# Designing a minibinder for a bacterial NTF2 family protein

This site on a bacterial nuclear transport factor 2 family protein mixes long, charged side chains with aromatic rings and exposed loop backbone. A binder has to cover the nonpolar patches while finding partners for the polar groups it takes out of water. All structures and binding effects described here were computed, not measured.

Target sequence: MDLRELEAIKRLKYQYLRCLDQKRWEEIATCFTEDATCSYSGGRYAFSGRAAIVDFLRKAMGAPSFHSSHRVHHPEIDFTSPTSAVGVWALEDVVIETRAQITIRGAAWYRDEYVKQDGVWRIRSTGYERTYEEHESRKDRPGLRLTASAWEKVD

Starting minibinder, 93 residues: SEDAEELKKLAKELEKLIKKLKKAIEASGDDVDEKLHLIFEIGDKDGDGDLELRVEIFFSEEDEDDYSDEENELIDQIIDVKHKLMRVQARMR

Backbone model:
């Protein structure tokens, strides 16, 4: 096992998740192969093609009222050839939607496929299934305030 | 039960509001999928006879200023009904 290639795949996944949370839609496109596929929320959102995936992510997560934090842990990454690999990642995430006044927390497992193209690792396939997901009304917690946001003015 | 009837009533109200919002967006010449991501699912997930509702509303890259007054009013009503629904679901568990 080549540890440099392993770390490169980890960096790719971290970049993908950072771009999600930072709303970097042009940069996130570079994480995918052109023919990539996704299957989010157990297949509820499934798309084929890099452009379709990025378009979905931008529309679903791009609003200034949408705030997310995606954290992944303890990956199991297996090389299937010198230029291909699969990965399983634990996900823990938080979403705060300030217009809808909802906090969503949950855990899931990503199952990814990676390929190396012209010396660069990219996501060929990504998707996750939830272990659990909780929705909480922010309206029912009058002492809860969002006091900082990168995307919108807060009171 | 009273909670089960309230849940059914709120679900019907929500469905009507969602239809109105989609029509308003289309009447403005906009694509619904460009402005909203909506999940509205009713099911008996555990097979135990209890209805489970999943309602999620997310706004595409737009903010309040990018929706018409009619659209914003409908969105606010949908959010209000969703929170009432969440309270009923919490009581039933």
């Amino acid at each position: 096992m080549d540890l440099r290639e392993l770390e490169a795949i980890k960096r790719l996944k971290y970049q993908y998740l950072r771009c999600l949370d930072q709303k970097r839609w042009e940069e996130i496109a570079t994480c995918f192969t052109e023919d990539a596929t996704c299957s989010y929320s157990g297949g509820r959102y499934a798309f084929s093609g890099r452009a379709a995936i990025v378009d979905f992510l931008r529309k679903a997560m791009g609003a200034p009222s949408f705030h997310s934090s995606h954290r992944v842990h303890h990956p199991e990454i297996d090389f299937t050839s010198p230029t291909s690999a699969v990965g399983v990642w634990a996900l823990e995430d938080v979403v705060i939607e300030t217009r809808a006044q909802i906090t969503i927390r949950g855990a899931a497992w990503y199952r990814d496929e990676y390929v190396k193209q012209d010396g660069v690792w990219r996501i060929r396939s990504t998707g996750y299934e939830r272990t659990y997901e909780e929705h909480e009304s922010r309206k029912d917690r009058p002492g809860l305030r969002l006091t900082a946001s990168a995307w919108e003015k807060v009171d | 039960s009273e909670d089960a009837e309230e849940l059914k009533k709120l679900a019907k109200e929500l469905e009507k509001l969602i239809k109105k919002l989609k029509k308003a967006i289309e009447a403005s010449g906009d694509d619904v999928d460009e402005k909203l991501h909506l999940i509205f699912e009713i099911g008996d997930k555990d097979g135990d006879g209890d209805l489970e509702l999943r309602v999620e509303i997310f706004f595409s890259e737009e903010d309040e200023d990018d929706y018409s007054d009619e659209e914003n009013e409908l969105i606010d009503q949908i959010i209000d009904v969703k929170h009432k629904l969440m309270r009923v679901q919490a009581r039933m568990r």

Each round modified the working design, meaning the best binder so far. Residues belong to the binder unless marked as the target's.

## Round 1

Ser60→Ala/Glu64→Asp changed two loop residues: the serine hydrogen-bonded to the backbone of target Lys59, and the glutamate paired with target Arg99. By prediction, this probably made no difference to binding, and the starting design stayed. Ala60 lost the hydrogen bond but still touched the lysine, while Asp64 kept the salt bridge, suggesting that the serine hydroxyl was dispensable.

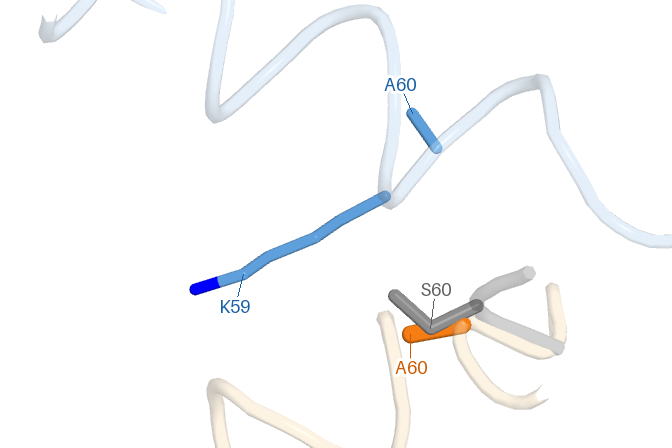
Ser60→Ala beside target Lys59 and Ala60, with the old side chain gray, the new orange and target residues blue. Each close-up shows one of several predicted models, with close polar atoms joined by dashes; the text counts only contacts that most of the models share.

## Round 2

Ile57→Pro/Arg87→Lys replaced a strand residue that grazed target Ala100 and a helix residue paired with target Asp140. Following these substitutions, the modelled complex was less stable, and they were dropped. Pro57 touched target Ile104 and Lys87 kept the salt bridge, but Phe58 lost target Phe66 and Glu97. Proline lacks a backbone NH and may have distorted the strand.

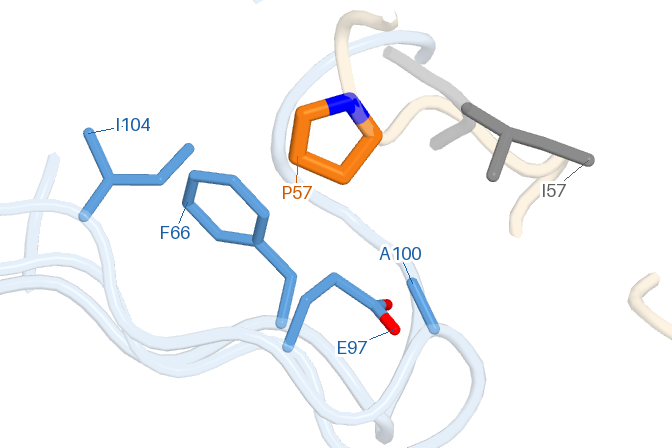
Ile57→Pro with target Phe66, Glu97, Ala100 and Ile104.

## Round 3

Ile42→Val/Ser60→Gly altered a strand residue without lasting target contact and the serine bonded to target Lys59. The predicted effect on binding was favorable, and this became the working design. Val42 stayed off the interface, while Gly60 made backbone-to-backbone hydrogen bonds with target Lys59 and Ala63. Glycine's small size and flexibility plausibly let the loop approach more closely, although it was not tested alone.

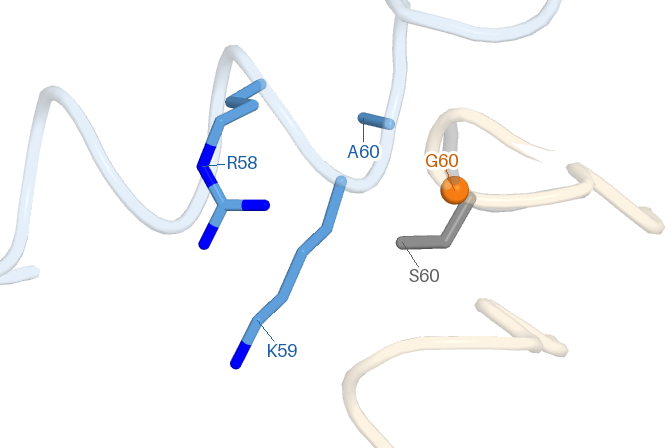
Ser60→Gly with target Arg58, Lys59 and Ala60.

## Round 4

Phe59→Leu/Ile75→Gln replaced a loop ring lying against target Glu97 and Arg99, and a helix residue touching that same arginine. With this pair, the modelled association seemed to deteriorate, so neither was kept. Gln75 hydrogen-bonded to the arginine, but Leu59 no longer reached the glutamate. The new bond may not have repaid the lost packing.

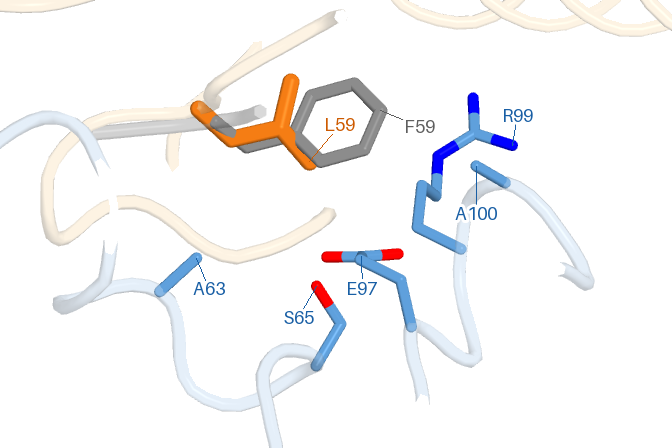
Phe59→Leu near target Glu97 and Arg99.

## Round 5

Asp63→Lys/Ile79→Phe/Asp80→Phe/Arg87→Gln changed, respectively, a loop contact with target Pro64, helix packing against target Arg99 and Ala100, and salt bridges to target Lys139 and Asp140. The set probably impaired binding, according to the prediction, and was dropped. The binder shifted, Phe79 kept only the alanine contact, and Phe80 and Gln87 had no lasting partners. Giving up both salt bridges likely contributed.

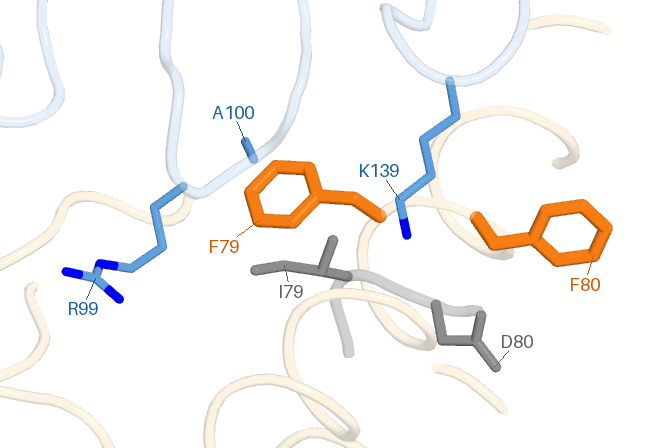
Ile79→Phe/Asp80→Phe with target Arg99, Ala100 and Lys139.

## Round 6

Gly60→Met/His83→Trp replaced the backbone-bonded glycine and a helix histidine that hydrogen-bonded to target Ser137 and the backbone of target Ala100. Following this change, the predicted complex was far less stable, and the working design stood. The binder could not be placed reliably, leaving its contacts unknown. Either larger side chain could have crowded a close-fitting spot.

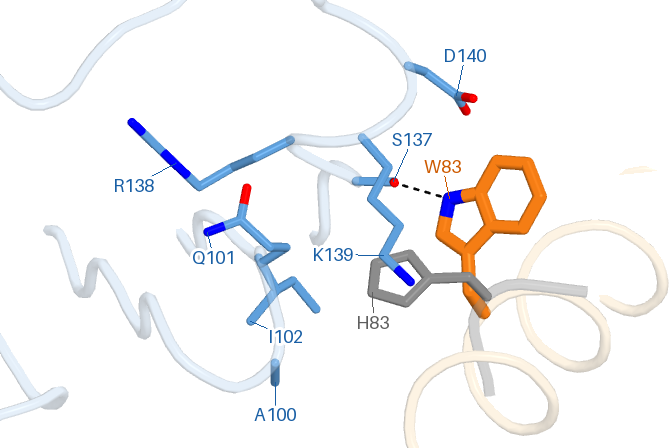
His83→Trp among target Ala100, Gln101, Ile102, Ser137 and Lys139.

## Round 7

Arg54→Thr/Gly60→Ala changed the same glycine and a strand arginine that lay against target Arg44 and paired with target Glu133. The computed effect on binding was detrimental, and both were discarded. Thr54 lost the salt bridge; Ala60 touched target Lys59 without glycine's backbone bonds, and Glu61 lost target Arg58. Even a methyl group may hold this loop away, though either substitution could be responsible.

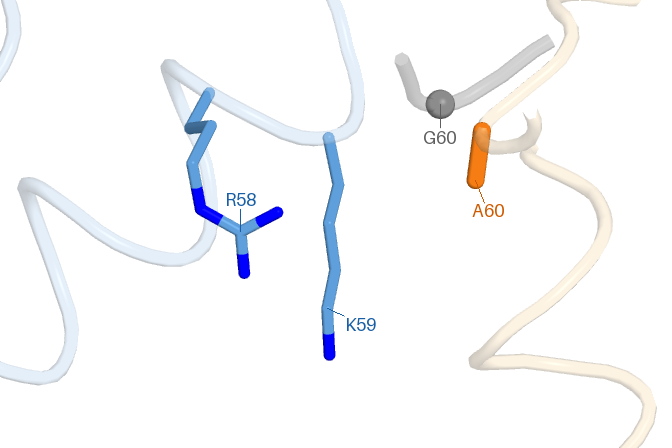
Gly60→Ala with target Arg58 and Lys59.

## Round 8

Ile39→Asn/Glu56→Asp/Asp63→Ser altered strand residues touching target Tyr45 and His135, respectively, and the loop contact with target Pro64. Glu56 also sat near the like charge of target Glu133. With these substitutions, the predicted association seemed to improve, and all were carried forward. Asn39 and Asp56 both hydrogen-bonded to target Tyr45, Phe58 gained contact with it, and Ser63 still touched the proline. Satisfying the tyrosine hydroxyl and easing charge repulsion may both have helped.

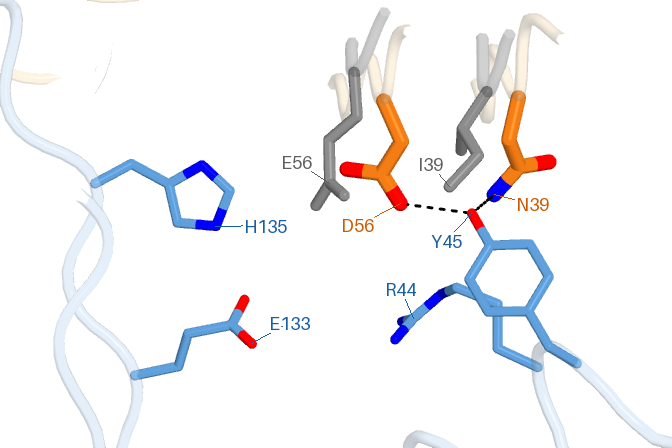
Ile39→Asn/Glu56→Asp with target Arg44, Tyr45, Glu133 and His135.

## Round 9

Arg54→Met/Phe58→Gly/Glu61→Arg/Asp76→Met replaced the ring resting on target Tyr45 and Ala60, along with the salt-bridge partners of target Glu133, Arg58 and Arg99. In the model, this probably impaired binding severely, and it was dropped. No dependable arrangement of the complex emerged. Lost packing, lost charge pairs and a positive charge facing target Arg58 were all plausible causes.

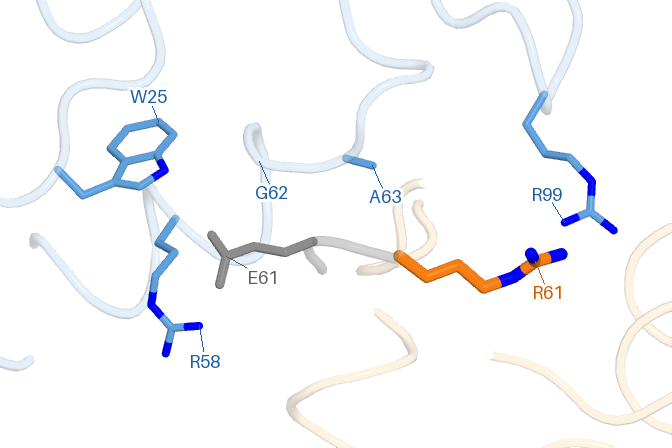
Glu61→Arg, overlaid on the earlier design's pose, near target Trp25, Arg58 and Gly62.

## Round 10

Lys9→Glu/Asp56→Glu/Glu61→Ala/Lys82→Tyr changed a helix residue off the interface and the respective partners of target Tyr45, Arg58 and Ile102. Following these substitutions, the computed complex was much less stable, and none was kept. Tyr82 gained a hydrogen bond to target His135, but Glu56 again approached target Glu133, Ala61 lost its salt bridge and Gly60 lost its backbone bonds. A loosened loop may explain much of the decline.

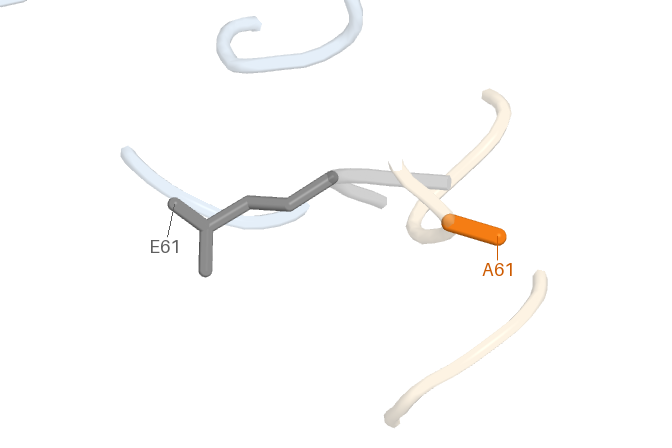
Glu61→Ala, with the old binder overlaid on the new pose.

## Round 11

Asp33→Trp/Glu41→Leu/Ile79→Pro/Asp80→Glu altered, in order, a glancing contact with target Lys59, a salt bridge to target Arg44, packing against target Arg99 and Ala100, and a bridge to target Lys139. The predicted effect on binding was strongly detrimental, and the set was rejected. Glu80 kept its bridge, Leu41 only brushed its arginine, and His83 lost its bond to target Ala100. Pro79 may have disturbed the helix one turn before the histidine.

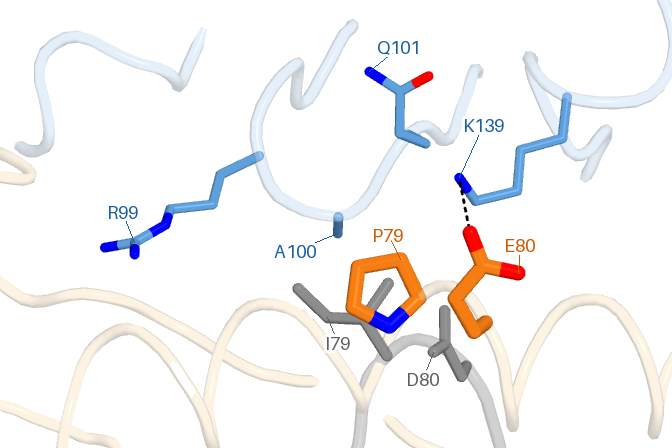
Ile79→Pro/Asp80→Glu with target Arg99, Ala100, Gln101 and Lys139.

## Round 12

Glu41→Ser/Phe59→Leu/Glu62→Asp/Ile79→Val shortened the partner of target Arg44, two residues packed against target Arg99, and a loop glutamate grazing target Ala63 and Pro64. With these changes, the modelled association seemed to weaken, so the working design stayed. Ser41 lost the salt bridge, Leu59 lost target Glu97 and Val79 lost target Arg99. The smaller side chains apparently lacked the reach.

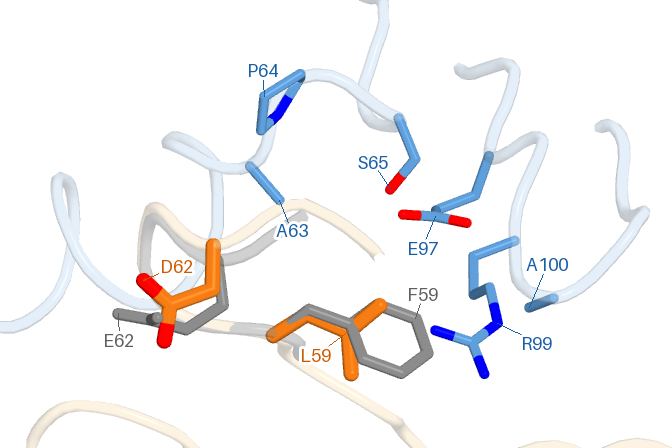
Phe59→Leu/Glu62→Asp near target Ala63, Pro64, Glu97 and Arg99.

## Round 13

Glu61→Ala/Lys82→Phe replaced the loop glutamate touching target Arg58 and Gly62, and the helix lysine resting on target Ile102. By computation, the pair probably impaired binding, and it was dropped. Phe82 kept the isoleucine contact, though His83 lost it, and Ala61 touched only the glycine. The missing salt bridge was a likely cost.

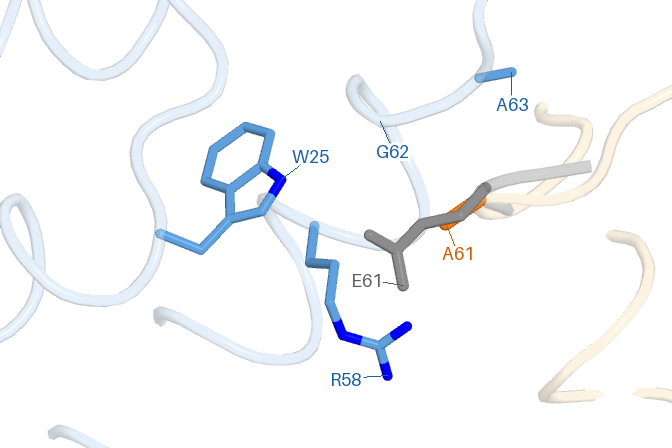
Glu61→Ala with target Trp25, Arg58, Gly62 and Ala63.

## Round 14

Phe58→Ile/Glu62→Phe/Arg87→Tyr changed the ring on target Tyr45 and Ala60, the glutamate skimming target Ala63 and Pro64, and the partner of target Asp140. Afterward, the predicted complex was less stable, and the variant was set aside. Ile58 retained only target Ala60, Phe62 remained peripheral and Tyr87 found no lasting partner. Lost aromatic packing and the lost salt bridge could each have mattered.

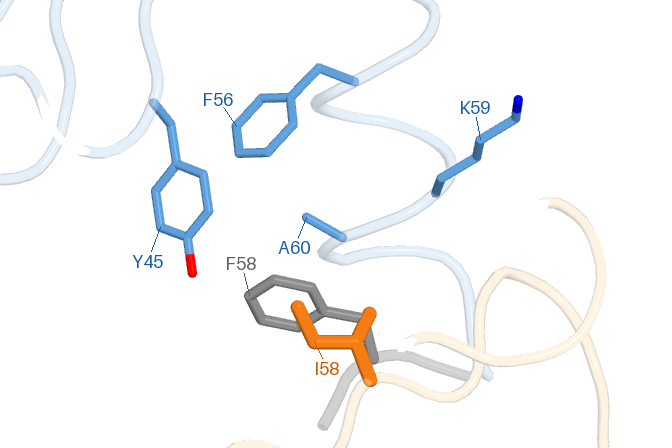
Phe58→Ile with target Tyr45, Phe56, Lys59 and Ala60.

## Round 15

Glu61→Ala/Tyr67→Phe/Ile79→Val altered the partner of target Arg58, a loop tyrosine grazing target Arg99, and the isoleucine against target Arg99 and Ala100. The modelled effect on binding was highly detrimental, and nothing was carried forward. Ala61 and Val79 each lost their arginine, Gly60 lost its backbone bonds, and Asn39 lost its hydrogen bond to target Tyr45. As in round 10, disruption beyond the substituted positions may have deepened the loss.

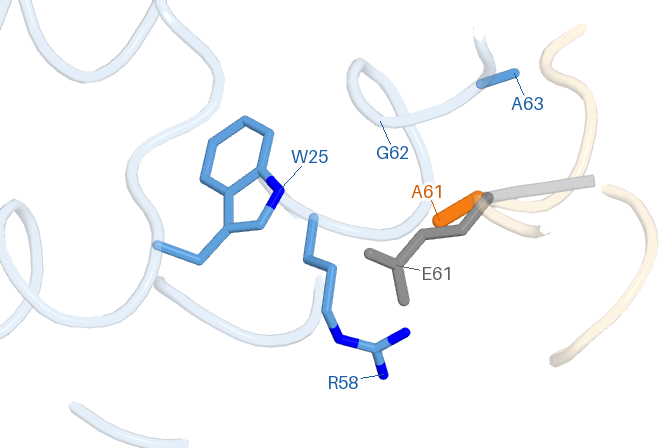
Glu61→Ala beside target Trp25, Arg58, Gly62 and Ala63.

## Round 16

Leu14→Met/His37→Gln/Asp44→Glu/Glu62→Ala changed two residues off the interface, a strand histidine brushing target Tyr45, and the glutamate skimming target Ala63 and Pro64. With this set, the predicted association seemed to improve, making it the working design. Gln37 lay against target Lys59, Phe58 reached target Phe56, and Gly60 added a backbone bond to target Gly62. Ala62 remained peripheral. The strands and loop may have seated more closely, but no single substitution could be credited.

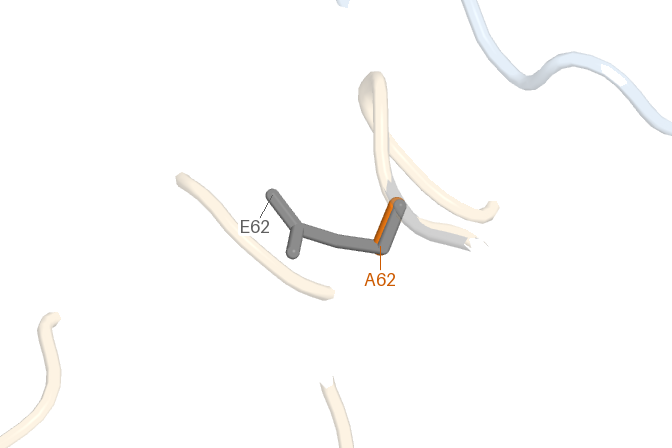
Glu62→Ala in the binder's loop.

## Round 17

Leu51→Met/Leu85→Met replaced a strand leucine and a helix leucine, neither in lasting contact with the target. This probably made no difference to predicted binding, and the working design was retained. The methionines also stayed off the interface, consistent with a conservative exchange of nonpolar side chains.

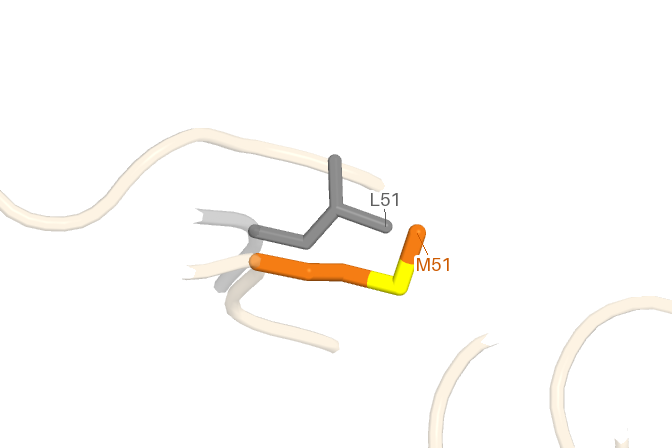
Leu51→Met in the binder's second strand.

## The resulting design

The best design came from round 16 and was predicted to bind far better than the start. It carried Leu14→Met/His37→Gln/Ile39→Asn/Ile42→Val/Asp44→Glu/Glu56→Asp/Ser60→Gly/Glu62→Ala/Asp63→Ser.

Final sequence: SEDAEELKKLAKEMEKLIKKLKKAIEASGDDVDEKLQLNFEVGEKDGDGDLELRVDIFFGEASEDDYSDEENELIDQIIDVKHKLMRVQARMR

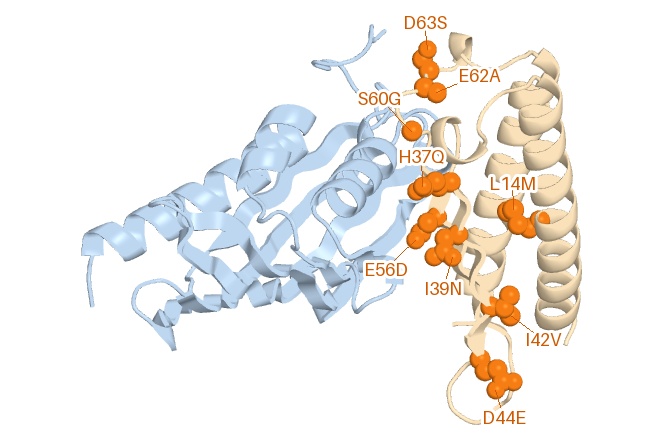
The final complex, with the target pale blue, the binder pale orange and substituted side chains as orange spheres.

## What this target wants

In the binder's loop, the predictions favored Gly60 for backbone pairing with target Lys59, Gly62 and Ala63, flanked by aromatic Phe59 against target Glu97 and Arg99, and acidic Glu61 against target Arg58. On the strands, they favored short polar Asn39 and Asp56 around target Tyr45, the Phe58 ring beside them, and Glu41 and Arg54 opposite target Arg44 and Glu133.

Along the second helix, the favored designs kept Asp76 and nonpolar Ile75 and Ile79 at target Arg99, hydrogen-bonding His83 between target Ala100 and Ser137, Met86 against target Ile102, and Arg87 opposite target Asp140.

The predictions disfavored variants that added a side chain at position 60, put proline at 57 or 79, removed the ring at 58 or 59, or gave up salt bridges. Since substitutions always came in groups, these preferences remain inferences, firmest where they recurred, as at positions 60 and 61.